# Shaping a nanobody against a WG repeat-containing protein

An isoleucine on a strand of this bacterial WG repeat-containing protein offers a binder two holds: a hydrophobic side chain and a polar backbone. Our starting nanobody uses both. All structures and outcomes here are computed predictions, untested by experiment.

Target: MNNILYILIFSTLLFPYSDSGKLFSMETEDGKTETKQDTVEIEEKLAAVRIGDKWGYINVAGEVVIEPQFDHAHSFHEGLAVVRIGDSDSGKYGYINVAGEIAIKPQFHKANAFSEGLAHVMIGNKWGYIDREGKIVIEPQFDKAFSFKNGLALVRENDEKKDISILKESS

Starting nanobody: QVQLQESGGGLVQAGGSLRLSCAVSGITFSLAKMYWYRQAPGKQRELVAIIFEDGDTVYADSAKGRFTISRDNTKNTVYLQMDNLKPEDTAVYYCNAGRNFRRYWGQGTQVTVSS

Computed backbone of the complex, before any changes:
Amino acid sequence: MNNILYILIFSTLLFPYSDSGKLFSMETEDGKTETKQDTVEIEEKLAAVRIGDKWGYINVAGEVVIEPQFDHAHSFHEGLAVVRIGDSDSGKYGYINVAGEIAIKPQFHKANAFSEGLAHVMIGNKWGYIDREGKIVIEPQFDKAFSFKNGLALVRENDEKKDISILKESS
Amino acid sequence: QVQLQESGGGLVQAGGSLRLSCAVSGITFSLAKMYWYRQAPGKQRELVAIIFEDGDTVYADSAKGRFTISRDNTKNTVYLQMDNLKPEDTAVYYCNAGRNFRRYWGQGTQVTVSS
């Protein structure tokens, strides 16, 4: 029987998966050097890969870390990755964390990567922006929307012929 | 010390129904996201359904309209009601819990649908 052993390589040894490790939030707080006890969420660079007809994620060693299960998957940005559950016509987009846990429920007609803490998403036929918890920060209202860069994002309002810039709200 | 224990699998004729259960201990169940996966012989494991801590659900296309995921937080148990079963639903069904950036797997329960 072919058994696939998935080993999270965050230390120098092959360990079985364990939920009894130290709290990872303490190691992420100051953002300095890693001790190889970092969590999957923080340290591992994952690449989306299609195996068969489903998408999953591999690490730099080519090992499957998040098993193929999504109908589409994007790269991780700011610790979250866009995934779709369902086919291209009726499926919905949401976001996962690096453990493959659903972080923002599949609910969007379209979704894009996080940039500067916000992501543009389509609800119905209009674009708005959400935060990392999935809370709507800018209500769906734009015909086009782009990622925030340097505190600004290009948007097109209500059949306008030109794009305008909007400022990211501080608070 | 987290344990997920599936039950309710077995042999059933096509068109029949089964209800899978997964009892969970060692985590705060009411705050966990619960998943059902399945793996058919020679196939990769695939998502079947998700139920969130607030009771919202998501279904894979293969499960829509035939399967229902539910949870009972007083019994720390997630269920999968499978109706109108087909031979292609034959697989080992796995329960999974997501909590605090960790994923926990059950041992699986066999479901066999004969024609």

Numbering runs sequentially along each chain, without an antibody scheme. Mutations are always in the binder, and each design is compared with the parent sequence, the best so far.

## Design 1: Y35M/G98D

Assume Y35M/G98D is introduced. Is binding predicted to drop?

Result: Yes, sharply, with no reliable pose. In the parent, Tyr35 in CDR1 hydrogen-bonds to the backbone of target Ile102, which methionine's side chain cannot do. Gly98 in CDR3 grazes target Glu101, which may repel an aspartate.

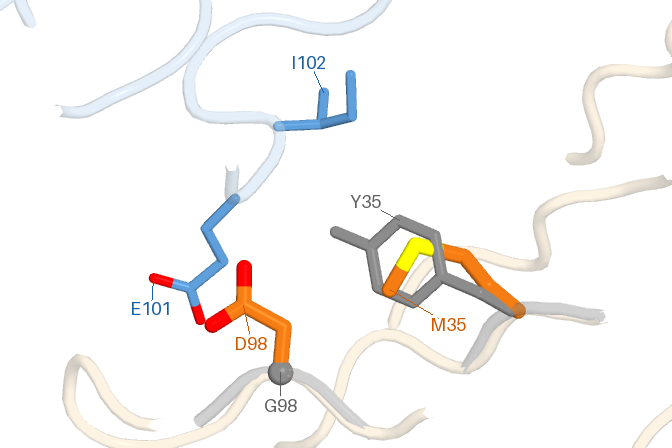
Y35M/G98D overlaid on the parent pose near target Glu101 and Ile102, with old side chains gray, new ones orange and target residues blue. In every panel, a dashed line is a polar contact in that particular model; the discussion ignores those that don't recur across predictions.

## Design 2: G98L/R103F

What is the predicted net effect of G98L/R103F on binding?

Result: A large loss, and no dependable pose. Phenylalanine cannot replace the hydrogen bond from CDR3 Arg103 to the backbone of target Gly100, and leucine may crowd position 98.

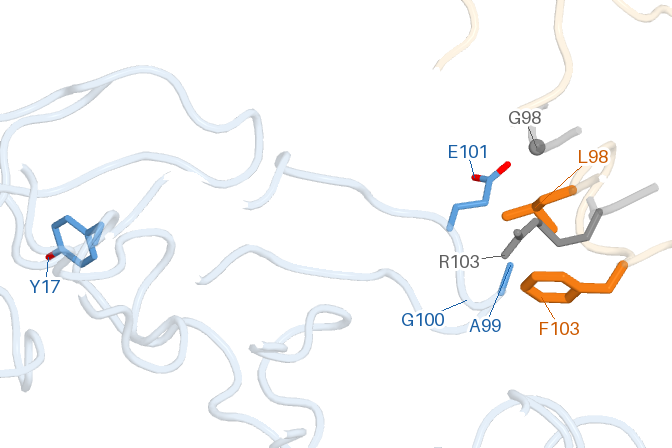
G98L/R103F near target Ala99, Gly100 and Glu101.

## Design 3: Y35R/Y104P

Is it true that Y35R/Y104P leaves predicted binding unaffected?

Result: No, it drops. Arg35 loses the bond to target Ile102 and only brushes Gln69, while CDR3 position 104 makes no lasting contact either way. The pose shifts: binder Arg102 gains a salt bridge to target Glu44, but CDR3 loses contacts with target Asn97, Gly100 and Glu101.

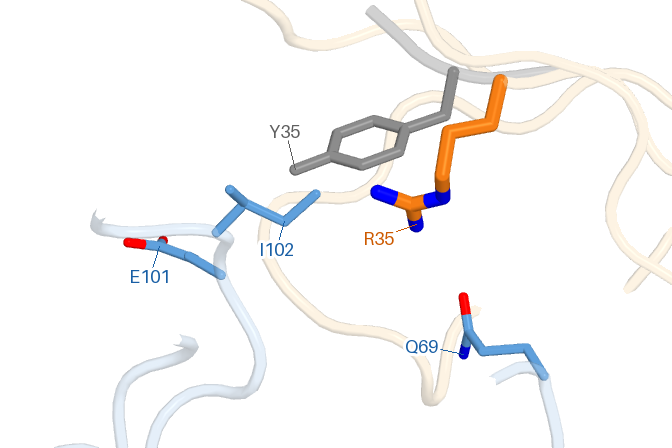
Y35R near target Gln69, Glu101 and Ile102.

## Design 4: Y35R/G98Y

Is the Y35R/G98Y variant expected to bind less or more avidly than the parent sequence?

Result: Far less avidly, without a credible pose. Arginine probably cannot reproduce Tyr35's hydrogen-bond geometry, and a ring may not fit in place of Gly98.

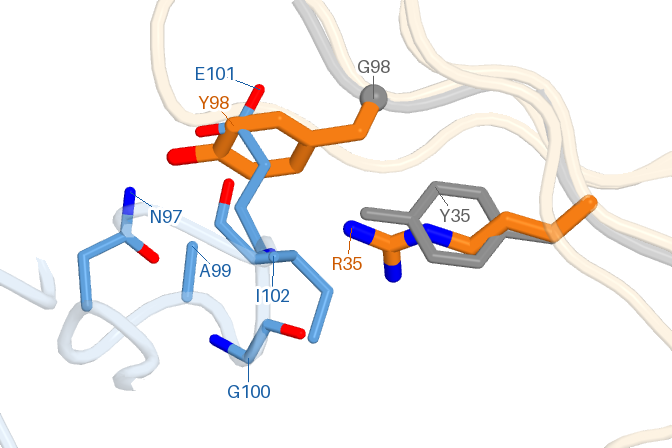
Y35R/G98Y overlaid on the parent pose near target Gly100, Glu101 and Ile102.

## Design 5: D54T/R103L

Suppose we make D54T/R103L. Does predicted binding fall?

Result: Yes, steeply, and the pose is uncertain. Asp54 in CDR2 forms a salt bridge with target Lys105, which neutral threonine cannot keep. Leucine also lacks Arg103's hydrogen-bond donors.

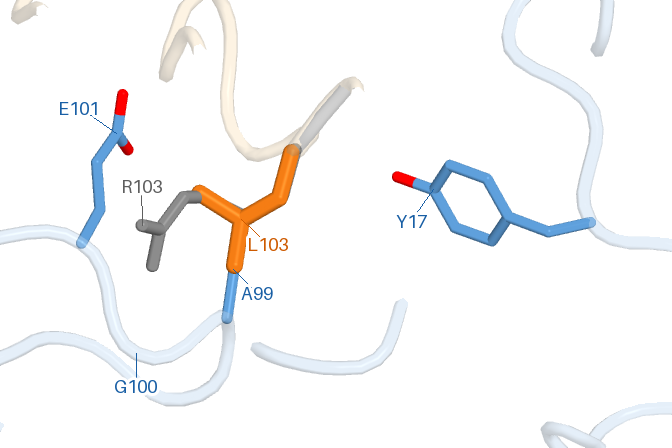
R103L overlaid on the parent pose near target Ala99, Gly100 and Glu101.

## Design 6: Y35V/D54A

What net change in binding is computed for Y35V/D54A?

Result: A large loss, with no trustworthy pose. These small nonpolar side chains can supply neither the hydrogen bond to target Ile102 nor the salt bridge to Lys105.

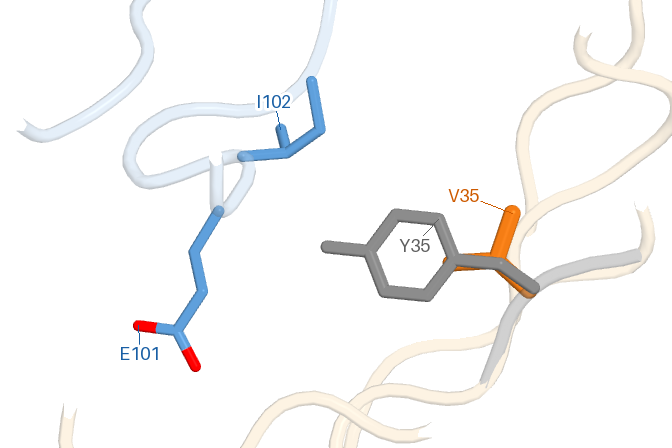
Y35V near target Glu101 and Ile102.

## Design 7: Y35F/F52Y

Does Y35F/F52Y leave modelled binding unchanged?

Result: No, it falls sharply, and no convincing pose emerges. Position 35 loses its hydrogen-bonding hydroxyl, while CDR2 Phe52, which rests against target Ile102 and Lys105, gains one. Either could be responsible.

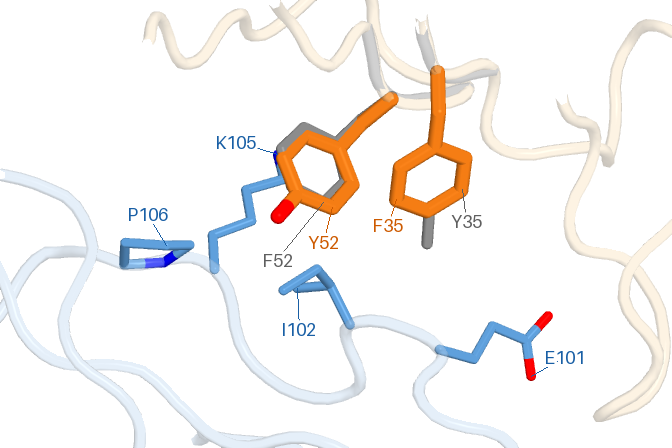
Y35F/F52Y overlaid on the parent pose near target Ile102 and Lys105.

## Design 8: K33Q/F101E

Is K33Q/F101E predicted to bind less or more avidly?

Result: More avidly, so it becomes the parent sequence. Like the lysine before it, Gln33 in CDR1 lies against target Ile102, but its amide adds a hydrogen bond to that residue's backbone. Binder Glu101 in CDR3 keeps the backbone bond to target Glu101 while giving up phenylalanine's packing against Asn97. The new bond may help, though neither mutation is tried alone.

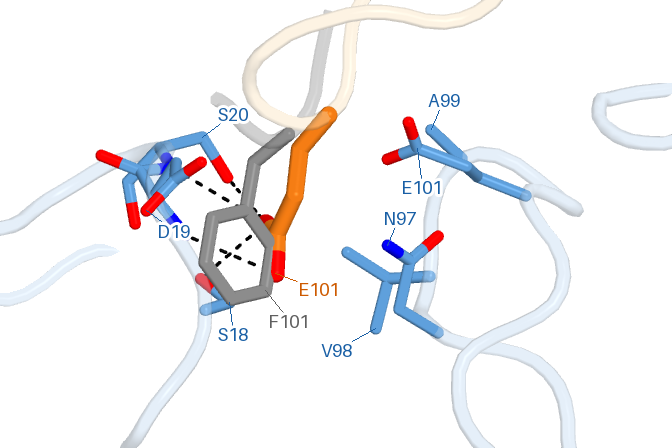
F101E near target Asn97, Ala99 and Glu101.

## Design 9: G98R/E101F

Assume G98R/E101F is introduced. Is binding expected to drop?

Result: Yes, greatly, with no reliable pose. Phenylalanine is compatible with binding in the starting model, so suspicion falls on arginine crowding the space beside target Glu101.

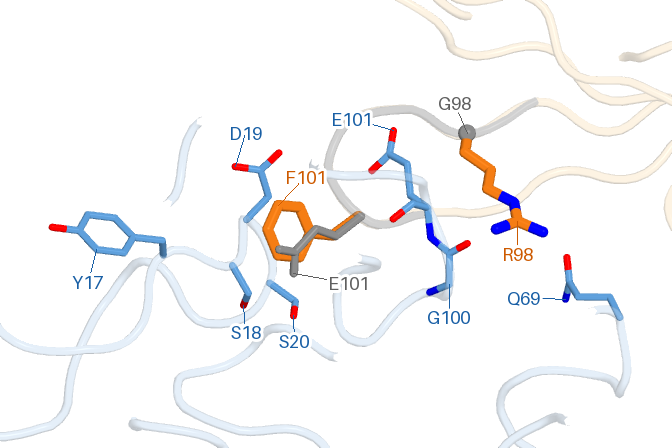
G98R/E101F overlaid on the parent pose near target Gly100 and Glu101.

## Design 10: Q33K/E101I

What is the predicted net effect of Q33K/E101I?

Result: A loss in binding. Lys33 trades the hydrogen bond to target Ile102 for a salt bridge with target Glu101. Binder Ile101 retains its backbone bond to that glutamate, but binder Arg99 loses its own.

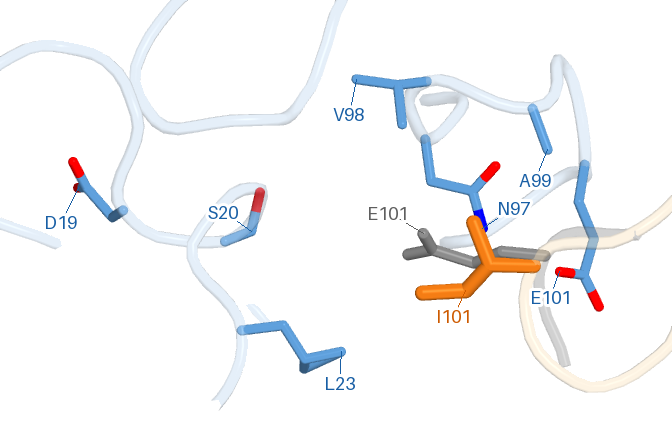
E101I near target Asn97, Ala99 and Glu101.

## Design 11: Q33K/E101G

Is it true that Q33K/E101G leaves computed binding unaffected?

Result: No, it drops. Lys33 makes the same trade, binder Gly101 keeps the backbone bond, and Arg103 gains packing against target Glu101. The pair Gln33 and Glu101 thus outperforms lysine combined with phenylalanine, isoleucine or glycine.

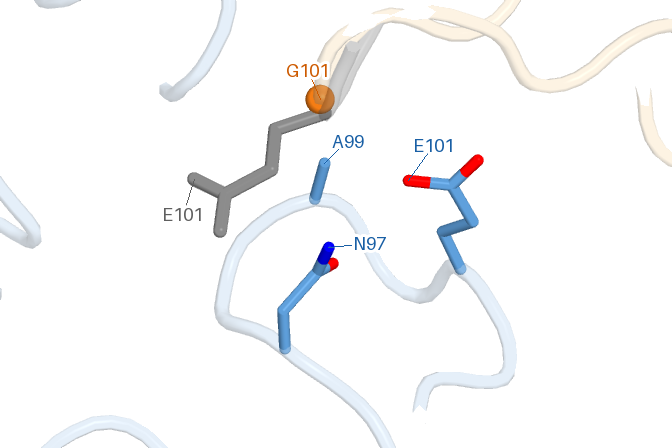
E101G, with the parent overlaid on the new pose, near target Asn97, Ala99 and Glu101.

## Design 12: E53S/G55S

Should we expect E53S/G55S to bind less or more avidly?

Result: More avidly in the model, making it the new parent sequence. Neither CDR2 position touches the target consistently, before or after, so contacts do not explain the gain. The serines might favor a loop shape that presents Asp54 and Asp56 to target Lys105.

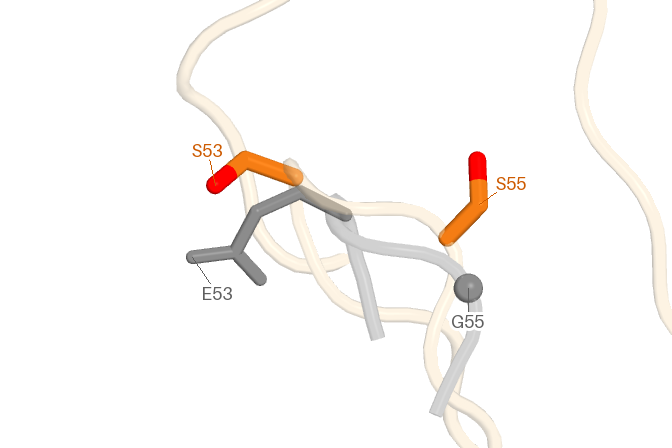
E53S/G55S, with no target residue close enough to draw.

## Design 13: G26N/Q33M

Suppose we introduce G26N/Q33M. Does predicted binding decline?

Result: Yes, markedly, leaving no dependable pose. Methionine lacks the amide that bonds to target Ile102. Gly26 lies away from the interface, though replacing it could reshape CDR1.

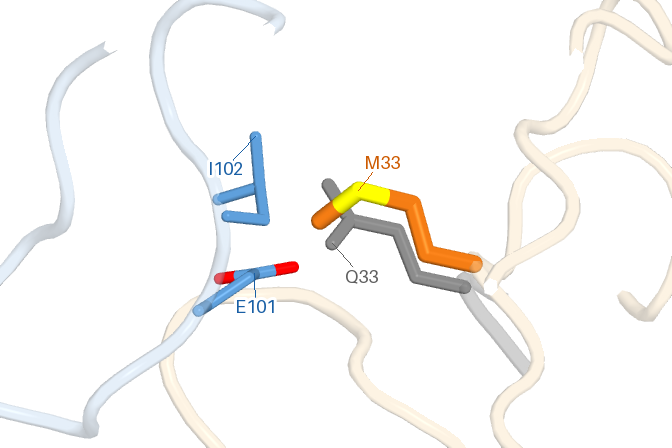
Q33M near target Glu101 and Ile102.

## Design 14: T28L/V58L

What net effect on binding is expected from T28L/V58L?

Result: A loss. CDR1 position 28 stays clear of the target. Val58 in CDR2 nestles against target Ile85 and Pro106, whereas leucine keeps only Pro106. Binder Tyr35 and Asp61 also lose hydrogen bonds to target Ile102 and Asp87, suggesting that the longer side chain unsettles the fit.

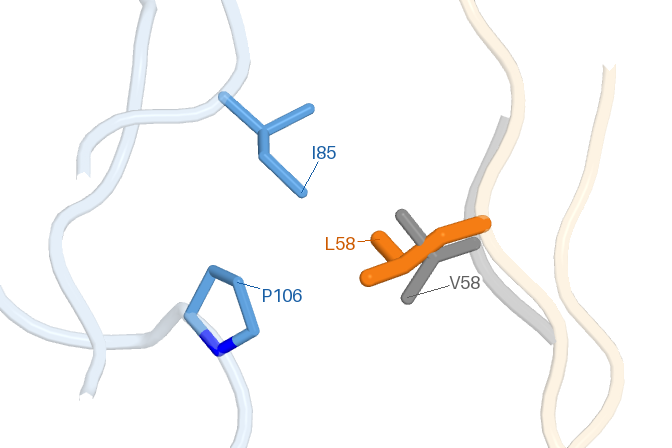
V58L near target Ile85 and Pro106.

## Design 15: F52K/D56E

Is predicted binding indifferent to F52K/D56E?

Result: No, it plunges, and the pose is unresolved. Lysine replaces a packing ring with a positive charge beside target Lys105. Glutamate retains Asp56's charge, but its extra length may misplace the salt bridge to that lysine.

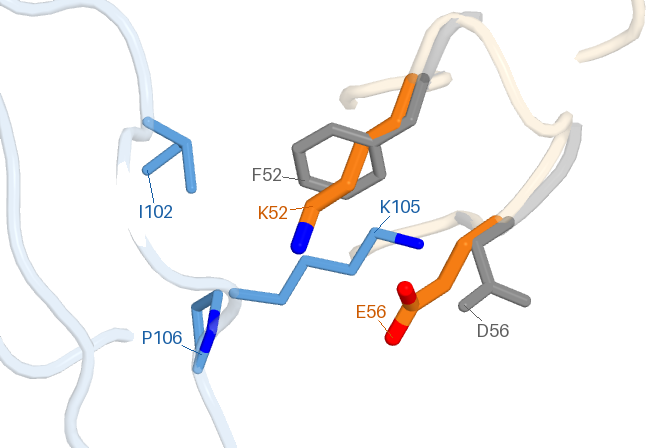
F52K/D56E overlaid on the parent pose near target Ile102, Lys105 and Pro106.

## Design 16: G26E/G98L

Is G26E/G98L modelled to bind less or more avidly?

Result: Much less avidly. Glu26 makes no lasting contact. Leu98 presses against target Glu101, and framework Leu47 gains contact with target Ile85, but binder Tyr35, Arg99 and Glu101 lose their hydrogen bonds to the target backbone. Leucine plausibly wedges the partners apart.

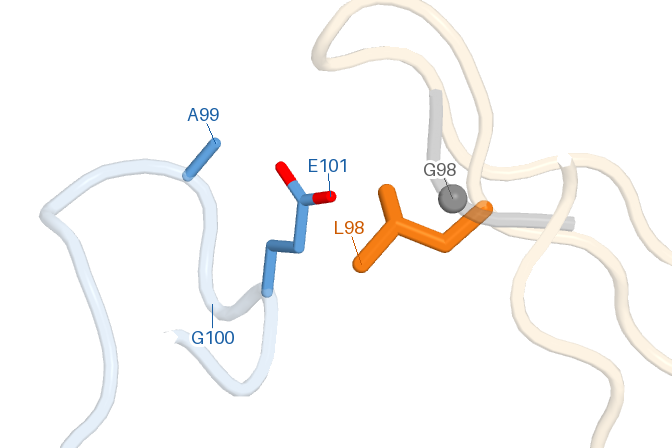
G98L near target Ala99, Gly100 and Glu101.

## Design 17: D54E/R99H

Assume D54E/R99H is introduced. Is binding predicted to weaken?

Result: Yes, greatly. Glu54 still pairs with target Lys105, and His99 keeps the backbone bond to target Glu101. The parent's salt bridge from Arg99 to target Glu29 disappears, however, probably because histidine is shorter and mostly neutral. Glu54 may share the blame.

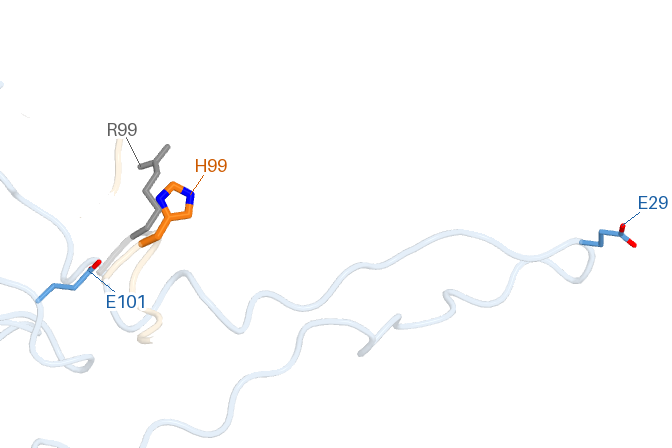
R99H near target Glu29 and Glu101.

## Design 18: T28N/R102A

What is the computed net effect of T28N/R102A on binding?

Result: Essentially none, and the parent sequence stays. Position 28 remains out of contact, and CDR3 position 102 only skims target Ala99 and Glu101 with either side chain.

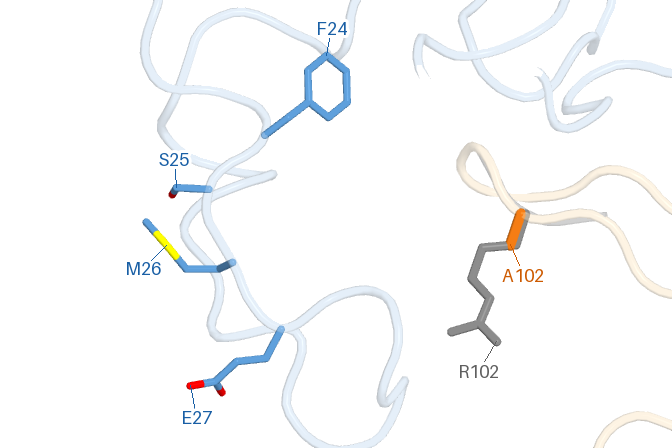
R102A near target Phe24, Ser25, Met26 and Glu27.

## The final design

The best overall is design 12, carrying K33Q/E53S/G55S/F101E. It is predicted to bind far better than the start, with moderate confidence in the interface.

Final nanobody: QVQLQESGGGLVQAGGSLRLSCAVSGITFSLAQMYWYRQAPGKQRELVAIIFSDSDTVYADSAKGRFTISRDNTKNTVYLQMDNLKPEDTAVYYCNAGRNERRYWGQGTQVTVSS

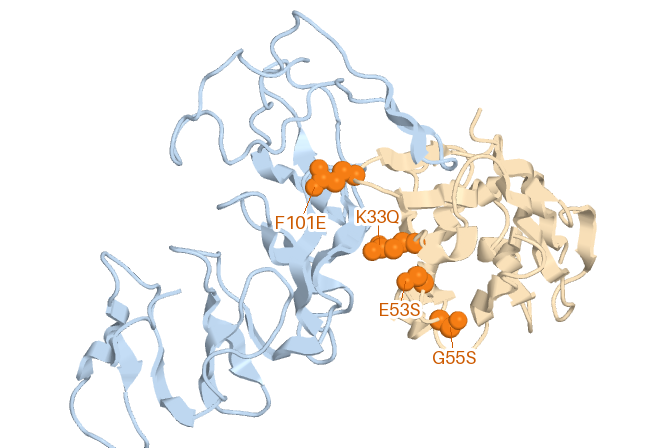
The final complex, with the target pale blue, the binder pale orange and mutated side chains as orange spheres.

## What this target wants

The predictions favor surrounding target Ile102 with binder Gln33 and Tyr35 for backbone hydrogen bonds, and Ile50 and Phe52 for packing. They favor short acidic side chains at binder positions 54 and 56 for target Lys105, and compact Val58 against target Ile85 and Pro106. Framework Tyr37, never varied, hydrogen-bonds to target Gln69.

In CDR3, the models prefer Arg99 reaching target Glu29, Arg103 bonding to the backbone of target Ala99 and Gly100, and glutamate at 101, which in the final model also contacts target Asn97. The CDR2 serines at 53 and 55 are favored together, while binder position 102 appears tolerant.

The predictions argue against any side chain at binder position 98, replacing Tyr35, or removing the charges at 54, 99 and 103. Because mutations come in pairs, each single-position preference remains an inference.